Nanobody design against a DJ-1/PfpI domain-containing protein from Endogonaceae

Target sequence: MSQKRALVLITDGADEIQVTVTANVLRRANINVVVAGVALKNPAYAECSRGVKIIPDISFEHKTPDWDQVGSQ

Starting nanobody, the binder (numbered sequentially, like the target): QVQLQESGGGLVQAGGSLRLSCAASGRTDDILYMGWFRQAPGKEREFVAAINLVLGITYDADSVKGRFAISRDNAKNTVYLQMNSLKPEDTAVYYCAAKVLRFTRKGYELVSYWGQGTQVTVSS

The two are predicted to dock like this:
């Protein structure tokens, strides 16, 4: 039986309690959770409203991600 | 597994228009991005346009900005590339690609899938 899946979005200025509780509750319910950063000033972490830094699992930037390299012909 | 099928390529005169389609099938619920790349003979594959399917944000390469537009049909897991004001230098094989979030035993990974390509030829 495949597990349910969720994508949780986080921005700079997010409420770290809300994001953390959401991920926690979903994971305790056996849901696969990926936390995705949206337009982060530093793509390595979200700086939350009270200064907690959260490292997202992936980051959505204004630019596309690097795609797999394809050999030239 | 995600399969991508391109369509809509062909021969067109310079200044003309074409619309490419890419239909995704298989396990499509976890597709994060879809996009278009192109490769002319003897050149490296280059990015053309993409859309983030989660946020609806689109991205265009500078070489096609203002001439090409990517869009989507959420109901059919299909993206389109509207190509206007075509130039001979747009001649290439155009590939659809998808960036998929795949959950694994270790957590997750981002995996890219590629279509087989569709030929676009722009005559002068």
């Amino acid at each position: 039986m495949s597990q349910k899946r969720a994508l949780v979005l986080i921005t700079d200025g997010a409420d770290e309690i809300q994001v953390t509780v959401t991920a926690n509750v979903l994971r305790r319910a056996n849901i696969n959770v990926v936390v995705a950063g949206v337009a982060l000033k530093n793509p390595a972490y979200a700086e939350c409203s009270r200064g907690v830094k959260i490292i997202p699992d992936i980051s959505f930037e204004h630019k596309t991600p690097d795609w797999d390299q394809v050999g030239s012909q | 597994q995600v399969q991508l099928q391109e369509s809509g390529g062909g021969l067109v005169q310079a200044g003309g228009s074409l619309r490419l389609s890419c239909a995704a099938s298989g396990r499509t619920d976890d597709i994060l991005y879809m996009g278009w790349f192109r490769q002319a003979p003897g050149k490296e594959r280059e990015f053309v346009a993409a859309i983030n399917l989660v946020l609806g944000i689109t991205y265009d390469a500078d070489s096609v900005k203002g001439r090409f537009a990517i869009s989507r049909d959420n109901a059919k897991n299909t993206v389109y590339l509207q190509m206007n004001s075509l130039k001979p230098e747009d001649t290439a094989v155009y590939y659809c690609a998808a960036k998929v979030l795949r959950f694994t035993r270790k957590g997750y990974e981002l995996v890219s899938y590629w279509g087989q390509g569709t030929q676009v030829t722009v005559s002068s």

Every structure and binding outcome here was computed, and none was measured.

1. The first step paired two CDR3 mutations, K99L and F103Y. Binder Lys99 had rested against target Pro65 and Trp67 and hydrogen-bonded to the Asp66 backbone, while Phe103 had touched target Arg5, Asn32 and Val34. The pair was expected to raise affinity, and the variant became the current lead. Leu99 kept the ring contacts without the hydrogen bond, and Tyr103 found no stable partner. Leucine may suit those nonpolar rings better than a charged lysine, though neither mutation was isolated.

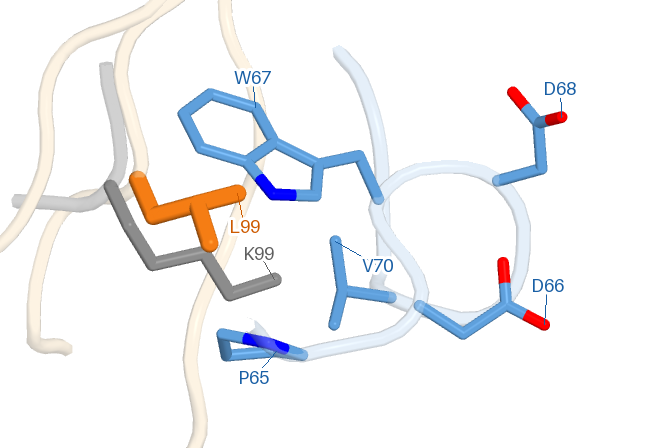
K99L near target Pro65, Asp66 and Trp67, with the old side chain gray, the new one orange and target residues blue. Throughout, dashed lines are the polar contacts of just the one model drawn; only those that persist from model to model count as bonds in the text.

2. A50F enlarged a CDR2 alanine that lay against Trp67, in a target helix. Binding was evaluated, and the mutation was predicted to hurt it. Phe50 reached target Thr64, Pro65 and Trp67, but binder Phe47 and Tyr59 both lost Thr64, and Tyr59 also lost Lys63. The new ring probably displaced useful neighbors.

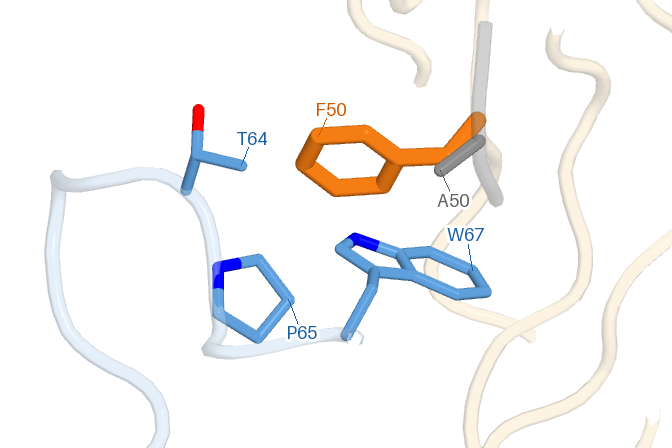
A50F beside target Thr64, Pro65 and Trp67.

3. A97G and Y108E both altered CDR3. Binder Ala97 had touched target Trp67, and Tyr108 had hydrogen-bonded to target Asn32 and covered Val34 and Asp57. The computed outcome was a loss of binding. Gly97 only grazed Trp67, while Glu108 brought a negative charge close to Asp57. Lost packing and charge repulsion were both plausible causes.

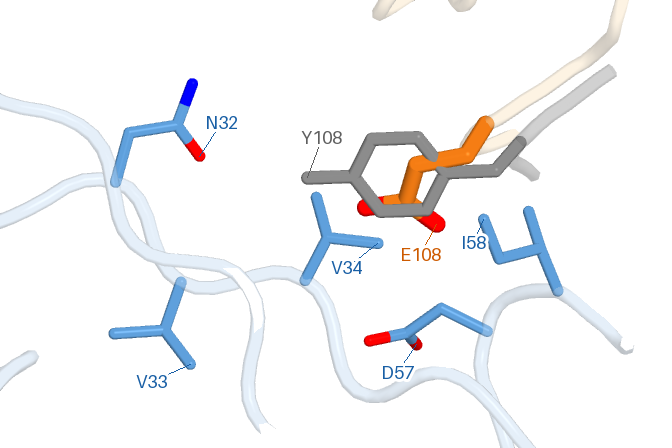
Y108E with target Asn32, Val34, Asp57 and Ile58.

4. Next came G35E in CDR1 and L55F in CDR2. Binder Gly35 had only brushed target Trp67, and Leu55 had sat against the target strand residues Val38 and Phe60. The mutations were expected to lower affinity sharply. No reliable complex emerged, so new contacts could not be read. Either larger side chain might have crowded the interface.

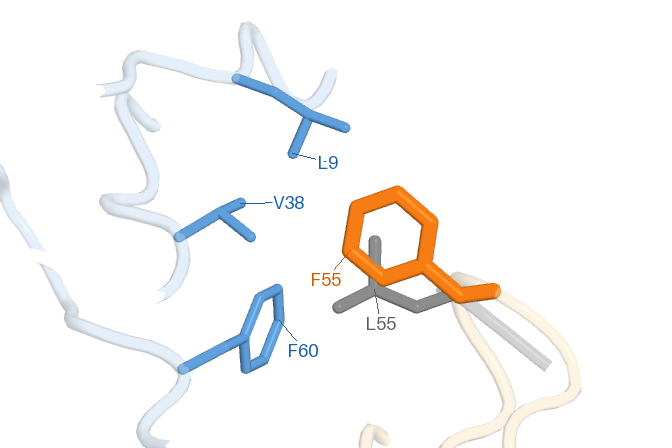
L55F, overlaid on the lead's pose, near target Leu9, Val38 and Phe60.

5. Y33P was combined with N52T. In CDR1, binder Tyr33 had spanned target Phe60, Pro65 and Trp67, whereas Asn52 in CDR2 had scarcely reached Phe60. In the prediction, these mutations hurt binding badly, leaving the binder's placement uncertain. Proline removed an aromatic ring and may have distorted the backbone, although N52T could also have contributed.

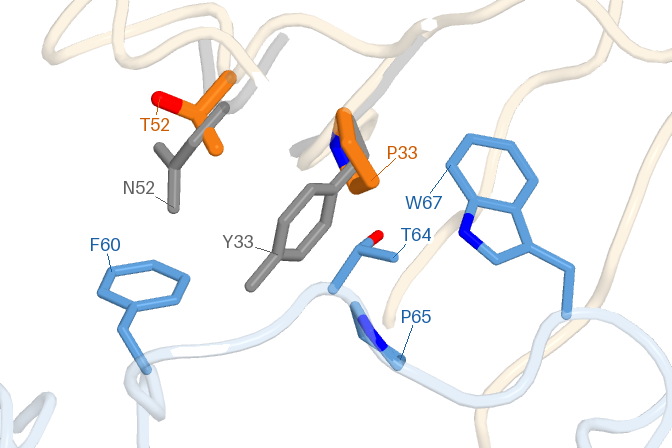
Y33P and N52T, overlaid on the lead's pose, near target Phe60, Pro65 and Trp67.

6. Y33V and G35W changed the binder tyrosine that touched target Phe60, Pro65 and Trp67, and the glycine at the edge of Trp67. The modelled outcome was a large loss of binding, with no trustworthy arrangement of the chains. A ring at position 35 apparently could not replace the one at 33, and may itself have lacked room.

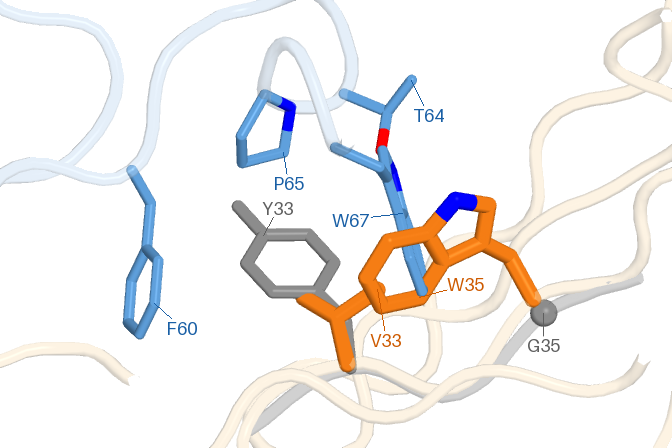
Y33V and G35W, overlaid on the lead's pose, near target Phe60, Pro65 and Trp67.

7. Y33R alone replaced the binder ring lying against target Phe60, Pro65 and Trp67. It was expected to lower affinity greatly, and the complex could not be modelled with confidence. Arginine can stack on aromatic rings, but its flexible, charged side chain seemed a poor substitute for tyrosine in this nonpolar cluster.

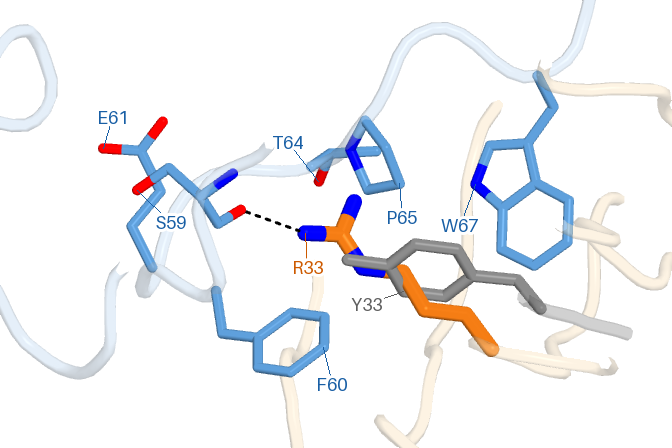
Y33R among target Phe60, Thr64, Pro65 and Trp67.

8. D29E and M34K both fell in CDR1. The backbone of binder Asp29 had hydrogen-bonded to target Arg5, and Met34 had made only marginal contact with target Trp67. By prediction, the pair neither helped nor hurt binding, and the current lead was retained. Glu29 had no lasting partner and Lys34 remained marginal, suggesting that neither position contributed much to the interface.

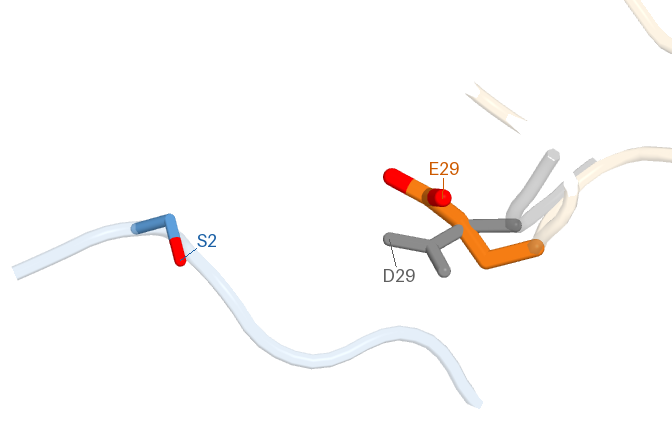
D29E near target Ser2.

9. This step made L99A and Y113F in CDR3, where binder Leu99 had touched target Pro65 and Trp67, and Tyr113 had touched target Gln73. The predicted result was a loss of binding. Phe113 kept its contact, but Ala99 no longer reached Pro65, and binder residues 110 to 112 lost contacts along target Val70 to Ser72. Alanine was probably too short, though the missing tyrosine hydroxyl was not tested separately.

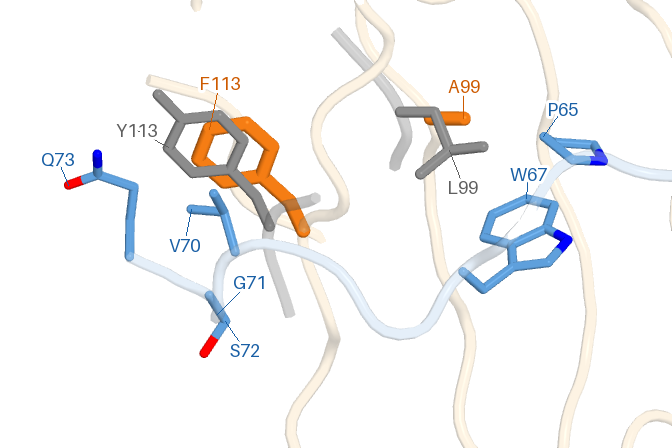
L99A and Y113F with target Pro65, Trp67, Val70 and Gln73.

10. L55F and L99F turned two binder leucines aromatic. Leu55 had contacted target Val38 and Phe60, and Leu99 had contacted target Pro65 and Trp67. The mutations were expected to lower affinity steeply, and no dependable binding geometry was found. One or both sites may have been too tight for a rigid ring.

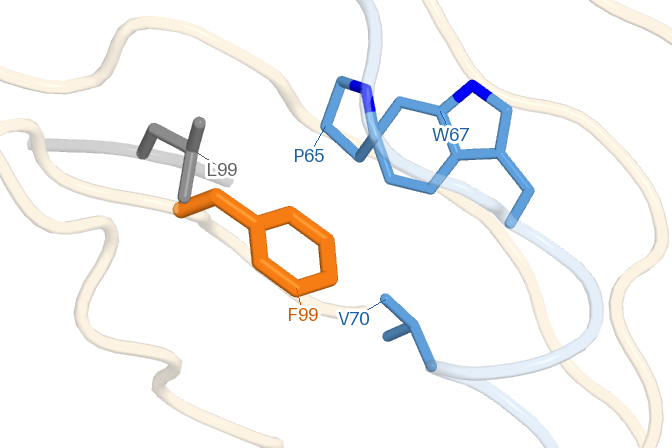
L99F beside target Pro65, Trp67 and Val70.

11. L110D and S112Q changed the later part of CDR3. Binder Leu110 had lain against target Pro65 and Val70, and Ser112 had hydrogen-bonded to the backbone of target Gly71 and Gln73. The pair was computed to hurt binding severely, with no well-defined complex. Placing aspartate against nonpolar residues was a likely cost, but the share due to S112Q was unknown.

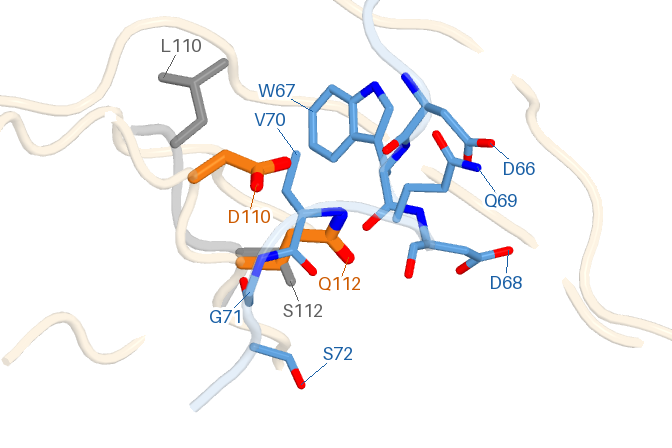
S112Q and L110D, overlaid on the lead's pose, near target Trp67, Val70 and Gly71.

12. S112K alone lengthened the binder residue that paired with the backbone of target Gly71 and Gln73. The predicted outcome was a gain in binding, and this variant became the current lead. Lys112 preserved the backbone pairing, lay along target Val70 and Ser72, and added hydrogen bonds to the backbone of Trp67 and Val70. Its long chain probably supplied packing while delivering an amino group to exposed carbonyl oxygens.

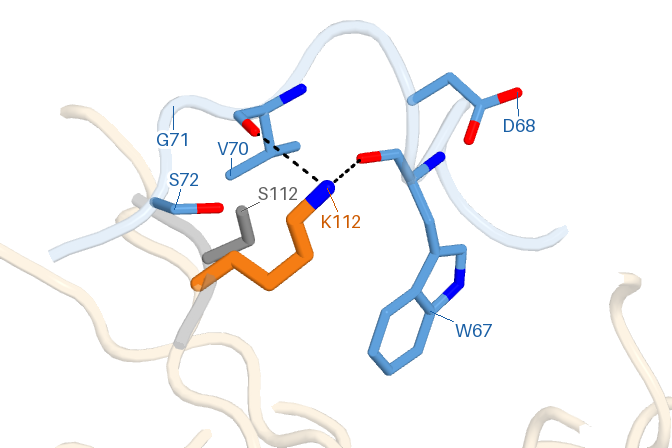
S112K with target Trp67, Val70, Gly71 and Ser72.

13. G35F accompanied K112R. Binder Gly35 had barely met target Trp67, while Lys112 had hydrogen-bonded along the target's C-terminal stretch. The pair was expected to lower affinity markedly. Phe35 reached target Pro65 and Trp67, but binder Tyr33 and Ala50 lost Trp67. Arg112 touched Trp67 and Val70 without the lysine's hydrogen bonds. Crowding around Trp67, the lost bonds, or both could explain the result.

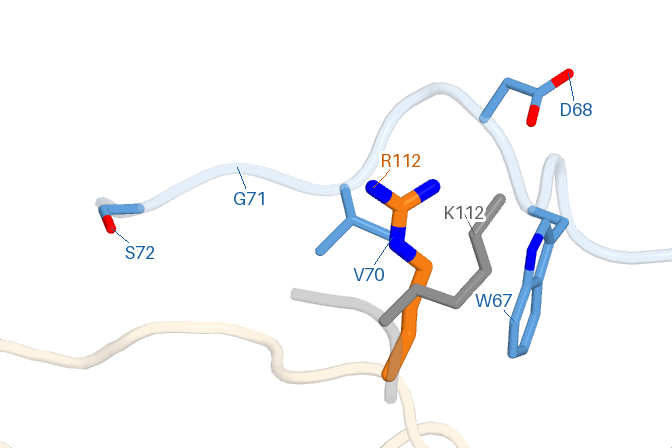
K112R with target Trp67, Val70, Gly71 and Ser72.

14. Y33N put a small amide in place of the binder ring that contacted target Phe60, Pro65 and Trp67. This was predicted to hurt binding heavily, and no convincing complex formed in the model. Together with the proline, valine and arginine variants, it suggested that this site needed tyrosine's broad, flat surface.

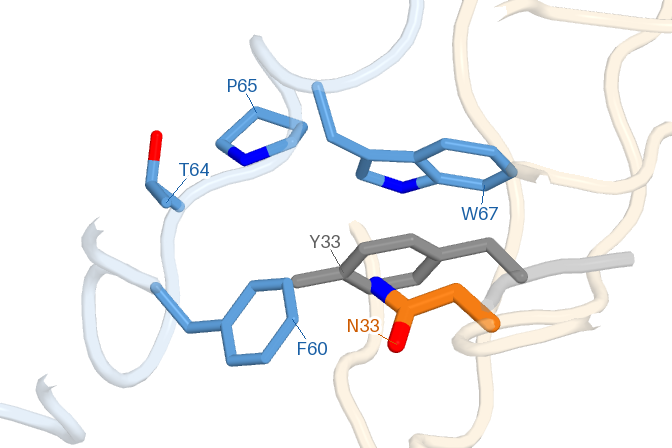
Y33N among target Phe60, Thr64, Pro65 and Trp67.

15. G35E was then made by itself, at the binder glycine bordering target Trp67. The computed outcome was a large loss of binding, without a reliable placement for the binder. G35E was thus sufficient to account for step 4, leaving the effect of L55F unresolved. Since the glutamate, tryptophan and phenylalanine variants all fared badly, lack of space was the simplest inference.

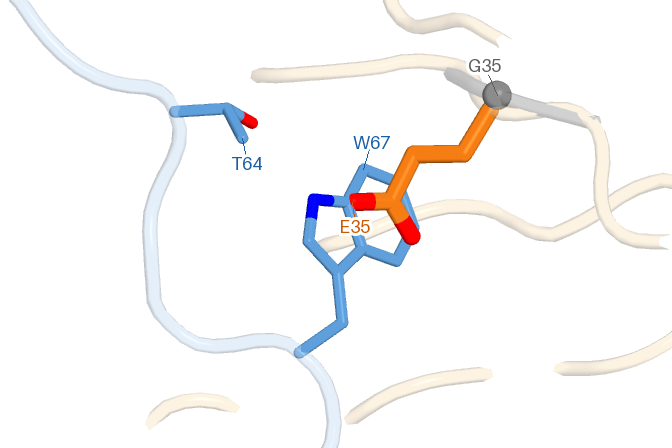
G35E, overlaid on the lead's pose, near target Thr64 and Trp67.

16. L32H in CDR1 was paired with Y108G. Binder Leu32 had touched target Phe60, and Tyr108 had covered target Val34, Asp57 and Ile58 while hydrogen-bonding to Asn32. The mutations were expected to lower affinity. His32 kept Phe60 and added target Leu7, but Gly108 hardly reached the tyrosine's former partners. The missing ring was the likelier cause, though it was not isolated.

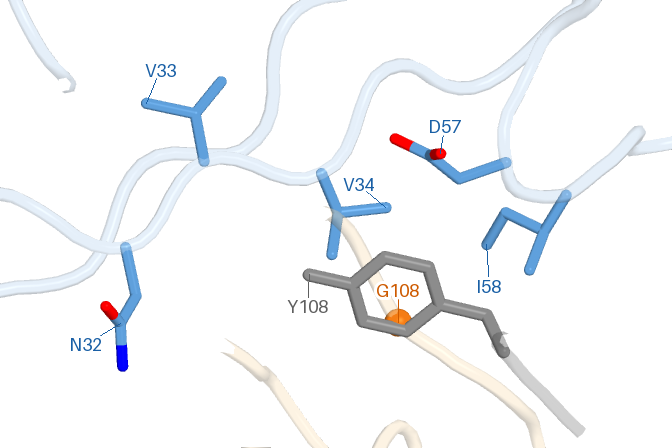
Y108G with target Asn32, Val34, Asp57 and Ile58.

17. Y59L changed a CDR2 tyrosine that rested on the target loop residues Lys63 and Thr64. The model indicated that this hurt binding. Leu59 retained only Lys63, and a new contact between binder Ile57 and that lysine did not compensate. Leucine probably lacked the reach to cover the loop.

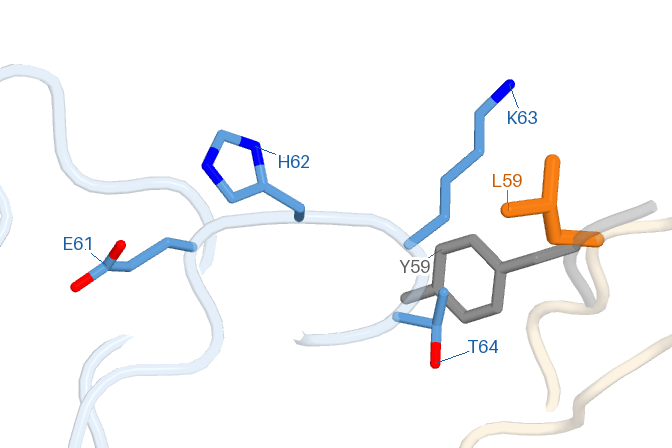
Y59L beside target Glu61, His62, Lys63 and Thr64.

18. L99I and K106R were both conservative CDR3 mutations. Binder Leu99 had touched target Pro65, Trp67 and Val70, while Lys106 had no consistent partner. The modelled outcome was a gain in binding, making this variant the current lead. Ile99 kept the same neighbors, and Arg106 also stayed unengaged. Binder Tyr59 gained target His62 and a hydrogen bond to the Glu61 backbone, and Tyr103 gained Arg5, though other contacts were lost. The mutated residues' own contacts did not explain the gain, and neither could be credited alone.

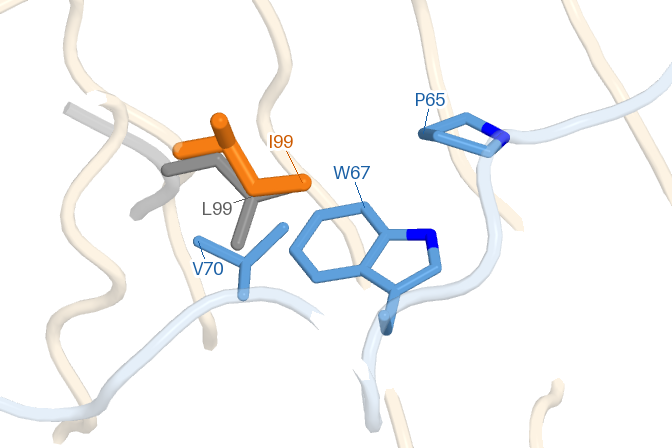
L99I with target Pro65, Trp67 and Val70.

19. I99L and Y108H were made together. Binder Ile99 had contacted target Pro65, Trp67 and Val70, and Tyr108 had covered target Val34, Asp57 and Ile58, with a hydrogen bond to the Asp57 backbone. The pair was expected to lower affinity. Leu99 kept the same partners, and His108 kept the hydrogen bond but lost Val34. The smaller ring may have covered too little surface, although the return to leucine could also have mattered.

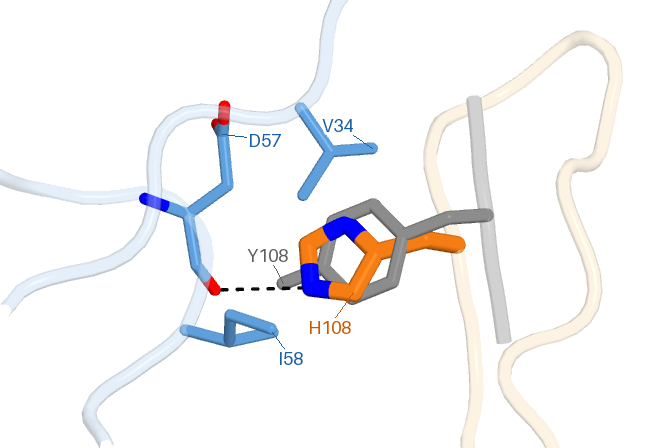
Y108H beside target Val34, Asp57 and Ile58.

The best design overall was the lead from step 18, carrying K99I, F103Y, K106R and S112K relative to the start. It was predicted to bind far better than the starting nanobody, with a confidently modelled interface.

Final sequence: QVQLQESGGGLVQAGGSLRLSCAASGRTDDILYMGWFRQAPGKEREFVAAINLVLGITYDADSVKGRFAISRDNAKNTVYLQMNSLKPEDTAVYYCAAIVLRYTRRGYELVKYWGQGTQVTVSS

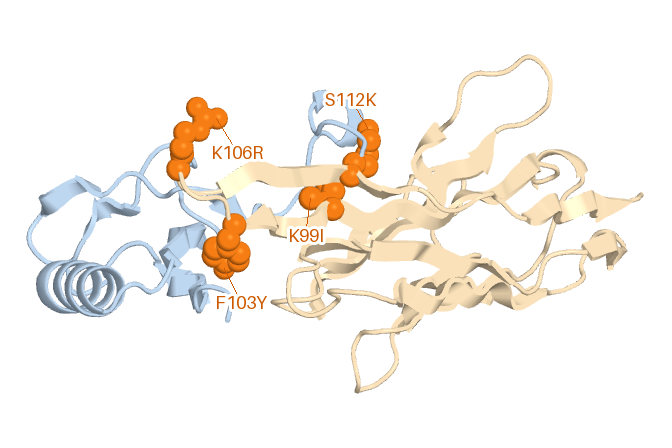
The whole final complex, with the target pale blue, the binder pale orange and the side chains that differ from the start shown as orange spheres.

Taken together, the predictions favored a close nonpolar fit around target Phe60, Pro65 and Trp67. On the binder, this meant tyrosine at 33, glycine at 35 and a small residue at 50. Evidence from paired mutations also pointed to alanine at 97, leucine at 110 and a medium-sized aliphatic residue, isoleucine or leucine, at 99. Around that core, the predictions favored binder Tyr59 across the target loop from Glu61 to Thr64, Lys112 hydrogen-bonding to the backbone of target Trp67 and Val70, and, less certainly, Tyr108 over target Val34, Asp57 and Ile58.

The predictions disfavored replacing binder Tyr33, shortening Tyr59 or adding bulk at positions 35 and 50. Acidic residues facing target Asp57 or the Pro65 and Val70 patch also appeared only in designs with weaker predicted binding. Larger side chains were favored where they added contacts while leaving the packing around target Trp67 undisturbed.